Designing a minibinder for a DUF126 domain-containing protein from Alphaproteobacteria

Target sequence: MIRARILHGGAAQGEVLALDAPLSFWGAFDPRTGEIIDIHHPQKGVRIAGTILMMRETRGSGTAPGGMAEAIRLGTAPAAIILTKPDINLTIGALVAEVLYGKTCPVLSLDEESYAGLAVEQALAVHADGTITPLPRAVPG

Starting binder sequence: SSEPIKFMRKVFKKLRDRYKEELYSDYGSDYYDDLKELLKDAKKEAKKKYGVDFQDVFYEVFLFDN

All structures and binding outcomes here are computed predictions, and none has been measured.

Problem. In the binder, Glu22 and Asp26 have no steady contact, and Gln55 grazes target Leu100 and Tyr101. Which is predicted to bind more strongly, Glu22Tyr/Asp26Gly/Gln55Arg or the starting design?

Solution. The variant appears stronger and becomes the best design so far. Tyr22 hydrogen-bonds to target Arg5 and the Ile6 backbone. Arg55 packs against target Leu100 and Tyr101 and hydrogen-bonds to the latter. These additions may outweigh the repulsion between Arg55 and nearby target Arg73.

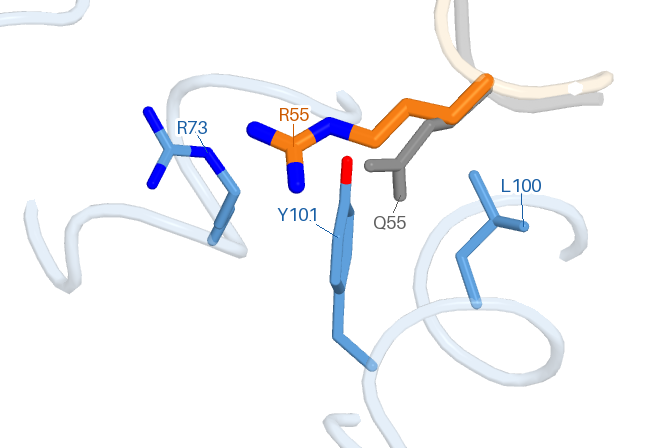
Gln55Arg beside target Arg73, Leu100 and Tyr101, with the old side chain gray, the new one orange and target residues blue. Throughout, dashed lines are the polar contacts of just the one model drawn; the discussion ignores those that don't recur across predictions.

Problem. Binder Tyr32 packs on target Ile6, Leu7 and His8 and hydrogen-bonds to their strand's backbone. Leu63 meets target Gly66 and Glu70, while Asp65 has no steady partner. What does Tyr32Leu/Leu63Lys/Asp65Phe do to the predicted strength of the complex?

Solution. It strengthens it, and all three mutations are kept. Leu32 retains target Ile6 and Leu7, Lys63 grazes target Trp26, and Phe65 packs against that tryptophan. Trading an idle charge for an aromatic contact plausibly helps, though this step cannot assign the credit.

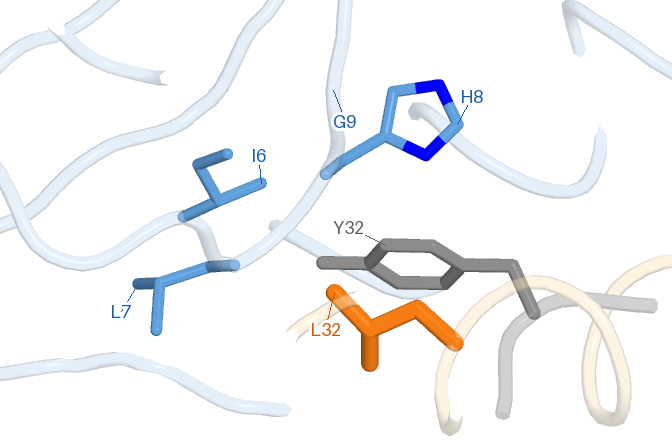
Tyr32Leu beside target Ile6, Leu7, His8 and Gly9.

Problem. Binder Tyr19 rests on target Ile88, Thr91 and Ile92, Ser29 on target Ile6, and Lys43 on target Leu100. Does Tyr19Arg/Ser29Thr/Lys43Asn send predicted binding up, down or nowhere?

Solution. Far down, and the binder shifts position. Arg19 keeps target Ile88 and hydrogen-bonds to Asn89, but leaves Thr91 and Ile92. Thr29 loses contact and Asn43 nearly does. A charged group probably covers this largely nonpolar helix face less well than a ring.

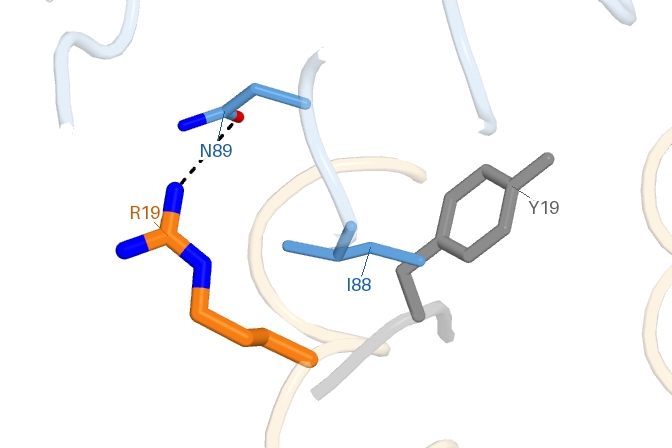
Tyr19Arg in superposed binders, beside target Ile88 and Asn89.

Problem. Binder Leu15 packs on target Ile92 and Phe62 on target Pro65, while Lys63 brushes target Trp26. How does Leu15Gly/Phe62Tyr/Lys63Phe rank in predicted binding against the best design so far?

Solution. The existing design is far stronger, and the variant has no reliable modelled placement. Glycine removes a nonpolar side chain and tends to loosen helices, which is one possible cause.

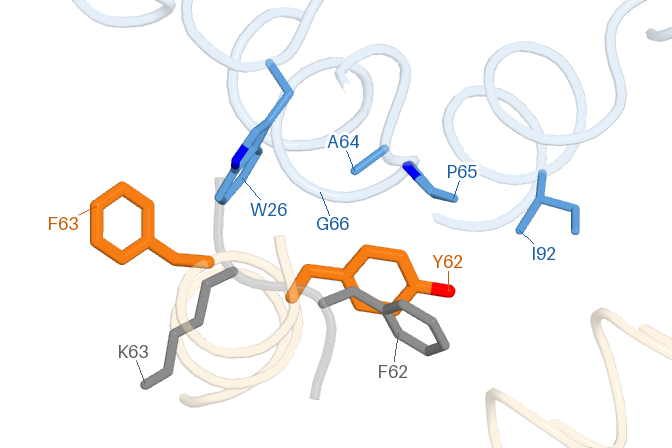
Phe62Tyr and Lys63Phe near target Trp26, Pro65, Gly66 and Ile92.

Problem. Binder Tyr19 covers target Ile88, Thr91 and Ile92, and Leu39, on the second helix, covers target Leu95, Val96 and Val99. What is Tyr19Asn/Leu39Ile expected to do to the complex?

Solution. Weaken it greatly, leaving no trustworthy binding arrangement. Asparagine is small and polar, and isoleucine branches nearer the backbone than leucine, so either could spoil the fit against the target helix.

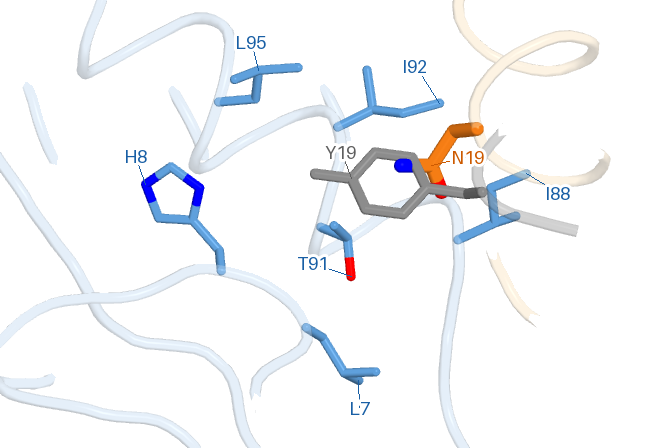
Tyr19Asn near target Ile88, Thr91, Ile92 and Leu95.

Problem. Binder Tyr22 hydrogen-bonds to target Arg5 and Ile6, and Arg55 lies against target Leu100 and Tyr101. Up, down or flat: how does Tyr22Leu/Arg55Ala affect predicted binding?

Solution. Sharply down. Ala55 still reaches both target residues and makes a backbone hydrogen bond to Tyr101, but Leu22 has no steady contact. Losing the tyrosine's hold on the target strand is the likelier cause.

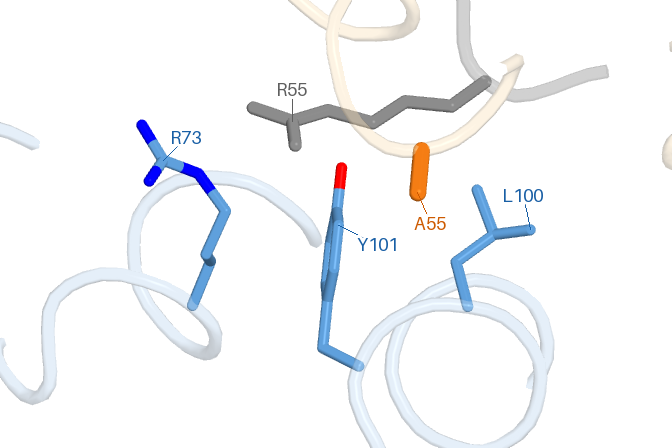
Arg55Ala beside target Arg73, Leu100 and Tyr101.

Problem. Binder Phe54 grazes target Leu100, while Arg55 packs there and hydrogen-bonds to target Tyr101. Which should bind more strongly in the model, Phe54Tyr/Arg55Phe or the best design so far?

Solution. The best design so far, by a wide margin. Tyr54 loses contact, Phe55 only skims target Leu100 and Tyr101, and binder Tyr59 also loses its hydrogen bond to Tyr101. A rigid ring may follow this helix end less well than flexible arginine.

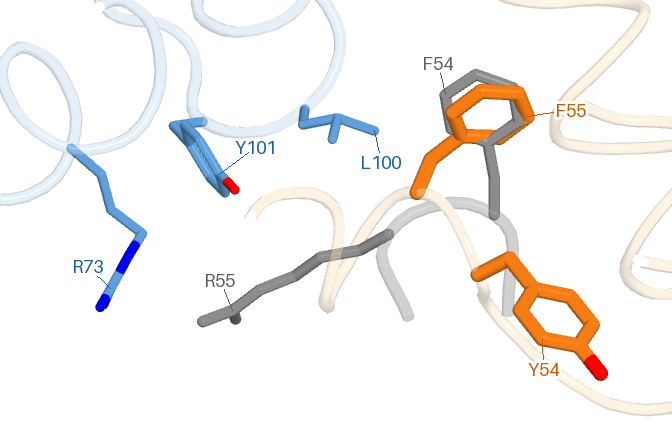
Phe54Tyr and Arg55Phe near target Arg73, Leu100 and Tyr101.

Problem. Binder Leu15 touches target Ile92, and Phe65 touches target Trp26. Leu23 packs on target Pro86 and Ile88, with a backbone hydrogen bond to Arg5. What does Leu15Trp/Leu23Gln/Phe65Tyr do to the modelled complex?

Solution. It weakens it severely, and no dependable placement emerges. Tryptophan may be too bulky at 15, or glutamine too polar for the nonpolar contacts at 23.

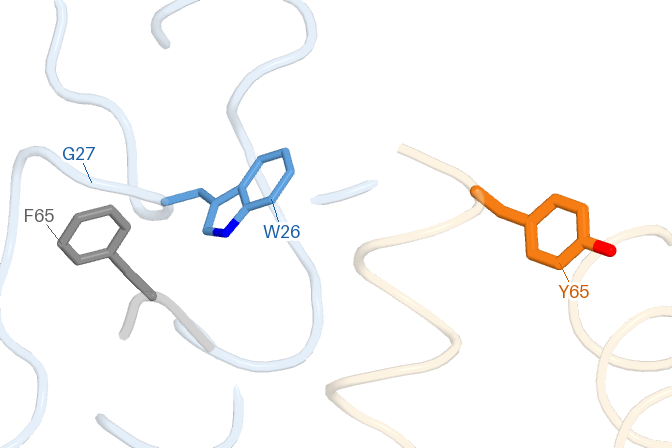
Phe65Tyr in superposed binders, near target Trp26 and Gly27.

Problem. Along the binder's first helix, Leu15 meets target Ile92, Lys20 meets target Ile88, and Leu23 meets target Arg5, Pro86 and Ile88. Is predicted binding up, down or flat with Leu15Phe/Lys20Gly/Leu23Val?

Solution. Far down, again without a credible placement. Glycine and valine both shorten side chains facing target Ile88 and suit helices less well. Leucine's size may also matter at 15, where smaller and larger replacements have both accompanied losses.

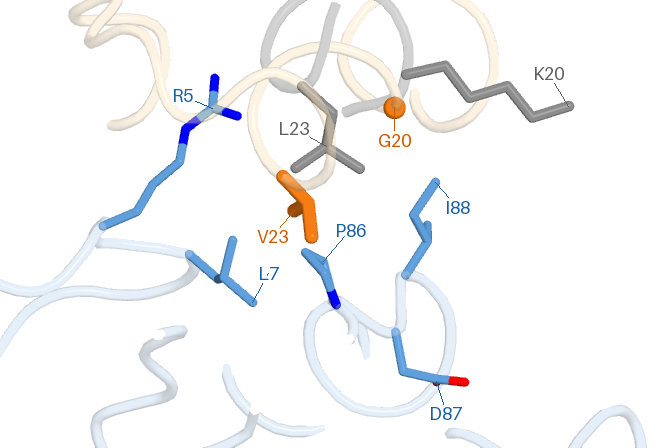
Lys20Gly and Leu23Val in superposed binders, near target Arg5, Pro86 and Ile88.

Problem. Binder Arg16 packs on target Ile88 and hydrogen-bonds to Asn89, and Leu32 touches target Ile6 and Leu7. Lys36 lies on target Leu95 and forms a salt bridge with Glu98. How does Arg16Gln/Leu32Tyr/Lys36Arg rank against the best design so far?

Solution. The existing design is predicted to bind far more strongly. Gln16 keeps the hydrogen bond, Arg36 keeps the salt bridge, and Tyr32 moves to target His8. Some contacts fade elsewhere, including binder Leu15 with target Ile92, but they do not clearly explain so large a drop.

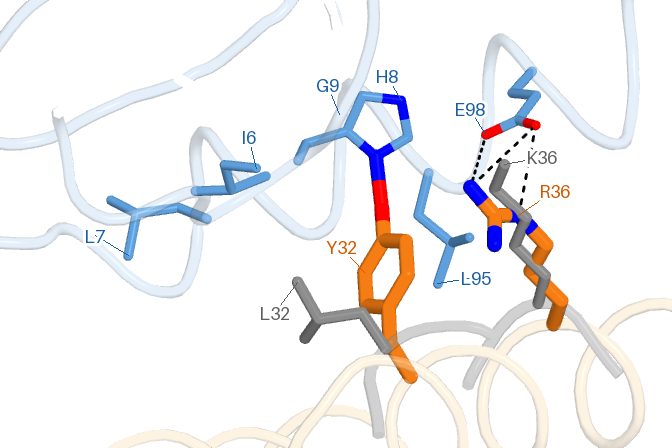
Leu32Tyr and Lys36Arg near target Ile6, Leu7, His8, Leu95 and Glu98.

Problem. Binder Ser29 touches target Ile6, and Phe58 packs on target Pro65, Gly66, Ala69 and Val96. What does Ser29Leu/Phe58Val do to the predicted strength of the complex?

Solution. It strengthens it, and both mutations are carried forward. Leu29 offers target Ile6 a nonpolar partner. Val58 merely brushes target Leu100 and Tyr101, but binder Phe54 now packs on target Val96 and Leu100. Removing one ring may let its neighbors settle closer.

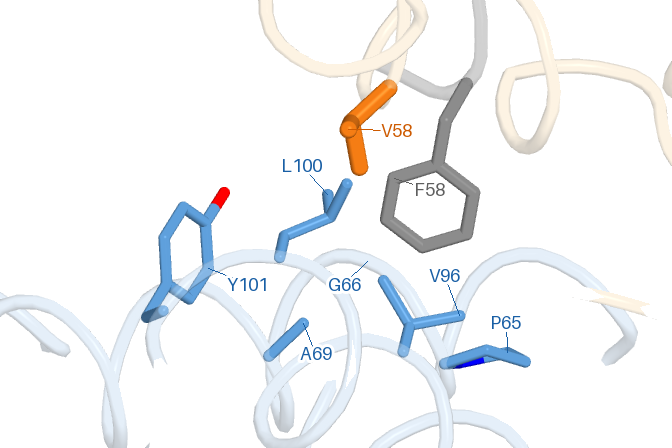
Phe58Val near target Pro65, Gly66, Ala69, Val96, Leu100 and Tyr101.

Problem. Binder Tyr19 now spans target Ile88, Thr91, Ile92 and Leu95, and Phe54 spans target Val96 and Leu100. Does Tyr19Leu/Phe54Met move predicted binding up, down or not at all?

Solution. Down. Leu19 no longer reaches target Leu95, and Met54 lets go of target Val96. Both replacements are nonpolar, so the broad shape of the rings probably matters too.

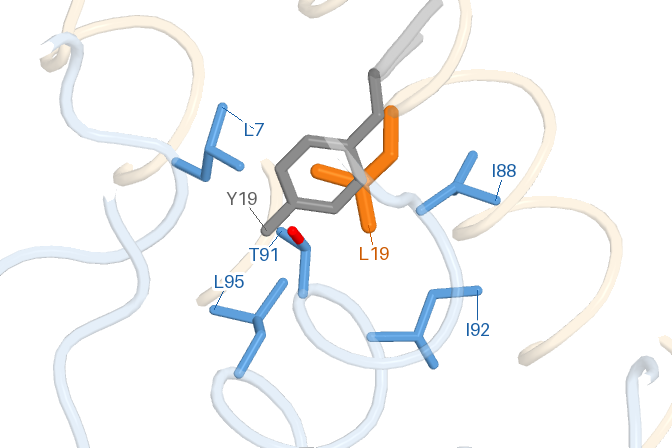
Tyr19Leu beside target Ile88, Thr91, Ile92 and Leu95.

Problem. Binder Tyr19 covers the target helix from Ile88 to Leu95, Lys40 touches target Val99, and Phe62 packs on target Pro65, Gly66, Ile92 and Val96. Which has the stronger predicted binding, Tyr19Leu/Lys40Leu/Phe62Leu or the best design so far?

Solution. The best design so far, by a long way. Leu40 keeps its contact, but Leu19 loses target Ile88 and Leu95, and Leu62 loses target Ile92. Thinner coverage of one helix from two positions may add up.

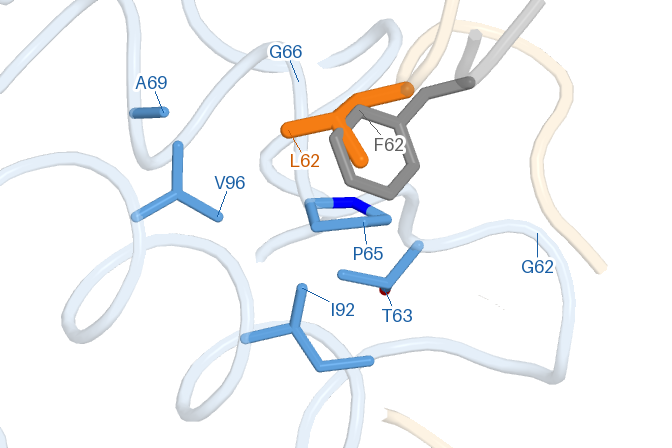
Phe62Leu near target Pro65, Gly66, Ile92 and Val96.

Problem. Binder Phe12 and Phe62 both pack on target Ile92 and Val96, and Phe62 also reaches target Pro65 and Gly66. What is Phe12Leu/Phe62Leu predicted to do to the complex?

Solution. Nothing notable, so the mutations are not adopted. Leu12 only grazes its partners, and Leu62 keeps just target Pro65 and Gly66. Binder Phe65 gains contact with target Pro65 and Ile92, perhaps compensating.

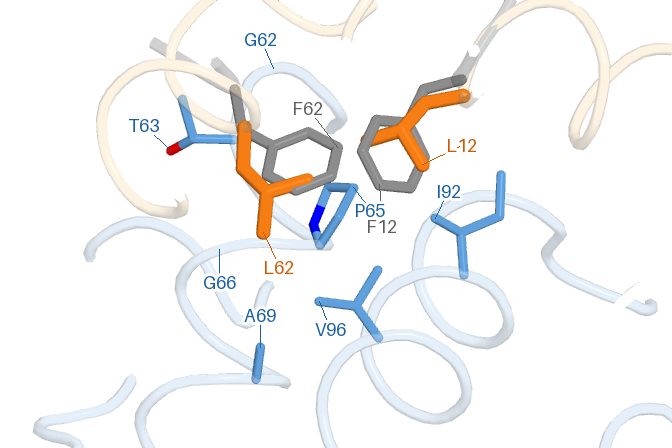
Phe12Leu and Phe62Leu near target Pro65, Gly66, Ile92 and Val96.

Problem. Binder Tyr22 hydrogen-bonds to the backbone of target Ile6, Tyr59 packs on target Trp26, and Phe65 lies on target Gly62. Up, down or flat: where does Tyr22Leu/Tyr59Trp/Phe65Leu take predicted binding?

Solution. Steeply down. Trp59 adds contacts with target Gly66 and Glu70, but Leu65 hardly reaches the target and Leu22 again has no steady partner. The repeat suggests that the tyrosine's hydrogen bond matters.

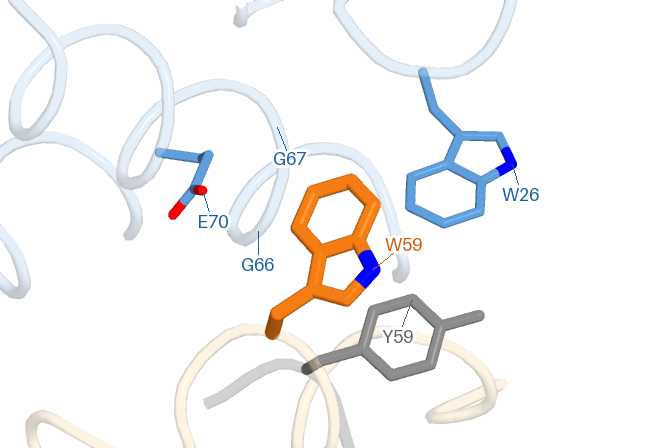
Tyr59Trp near target Trp26, Gly66, Gly67 and Glu70.

Problem. Binder Tyr27 sits in a loop without steady target contact, while Phe62 bridges target Pro65 and Gly66 to Ile92 and Val96. How does Tyr27Leu/Phe62Leu rank against the best design so far?

Solution. The existing design is predicted to be stronger. Leu27 finds no partner either, and Leu62 loses target Ile92 and Val96. Since Phe62Leu was tolerated alongside Phe12Leu, Tyr27 might support the binder's own shape, but the contacts do not settle this.

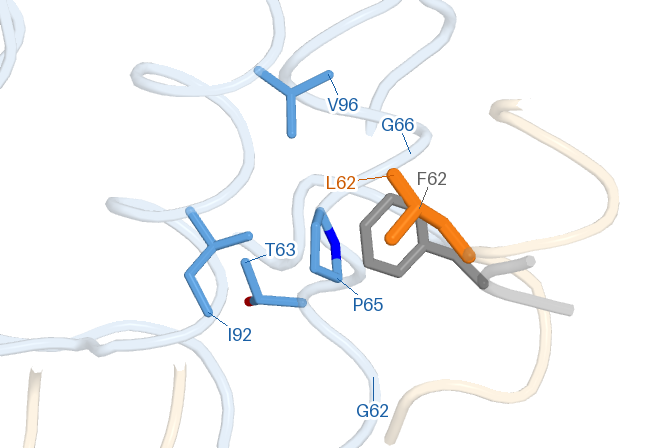
Phe62Leu beside target Gly62, Pro65, Gly66, Ile92 and Val96.

Problem. Binder Tyr22 hydrogen-bonds to target Ile6, Lys36 pairs with target Glu98, and Leu39 packs on target Leu95, Val96 and Val99. What does Tyr22Asp/Lys36Leu/Leu39Asp do to predicted binding strength?

Solution. It weakens it greatly, and the binder cannot be placed with confidence. Leucine cannot form the salt bridge, and Asp39 would press a charge against nonpolar side chains. Both are plausible costs, as is losing Tyr22.

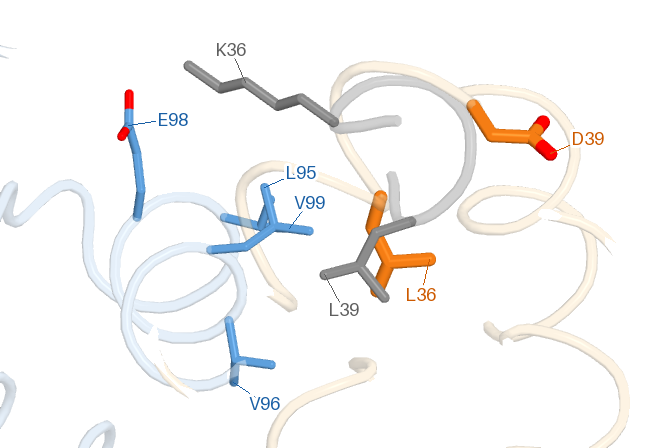
Lys36Leu and Leu39Asp in superposed binders, near target Leu95, Val96, Glu98 and Val99.

Problem. Binder Lys40 touches target Val99, Phe54 touches target Val96 and Leu100, and Phe62 touches target Pro65, Gly66, Ile92 and Val96. Is predicted binding up, down or flat with Lys40Leu/Phe54Met/Phe62Leu?

Solution. Down. Leu40 adds no new partner, Met54 again loses target Val96, and Leu62 loses target Ile92. Reduced nonpolar packing is the likely reason.

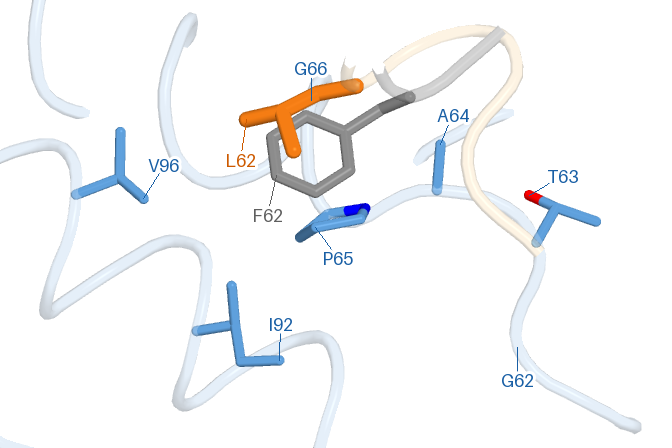
Phe62Leu near target Thr63, Pro65, Gly66, Ile92 and Val96.

The best design overall carries Glu22Tyr/Asp26Gly/Ser29Leu/Tyr32Leu/Gln55Arg/Phe58Val/Leu63Lys/Asp65Phe. It is predicted to bind far better than the start, with a confidently modelled interface.

Final binder sequence: SSEPIKFMRKVFKKLRDRYKEYLYSGYGLDYLDDLKELLKDAKKEAKKKYGVDFRDVVYEVFKFFN

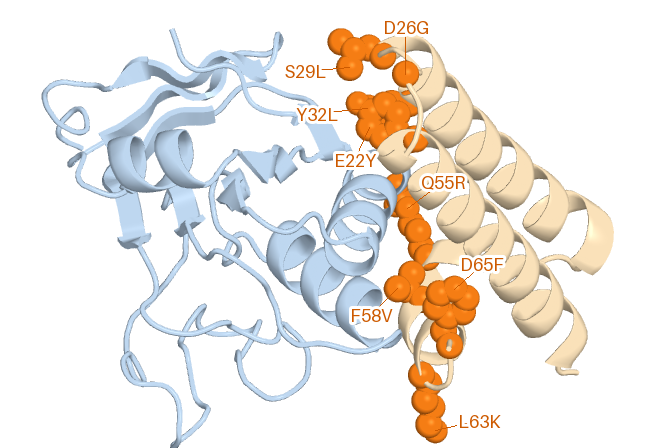
The final complex, with the target pale blue, the binder pale orange and side chains that differ from the start as orange spheres.

The predictions favor broad nonpolar coverage of the target helix from Ile88 to Leu100, supplied by binder Tyr19, Phe54 and leucines at 15, 23 and 39. Binder Phe62 links that helix to target Pro65 and Gly66, although leucines there and at 12 were tolerated together. On the target strand, they favor Tyr22 hydrogen-bonding to the Ile6 backbone, with Leu29 and Leu32 against Ile6. They also favor keeping Lys36 opposite target Glu98, Arg55 at target Leu100, a small valine at 58 and a phenylalanine at 65.

Because mutations came in groups, these preferences are inferences. The predictions argue against replacing either tyrosine at 19 and 22, resizing the central leucines, putting glycine in the first helix, or facing the target's nonpolar patches with short polar or acidic side chains.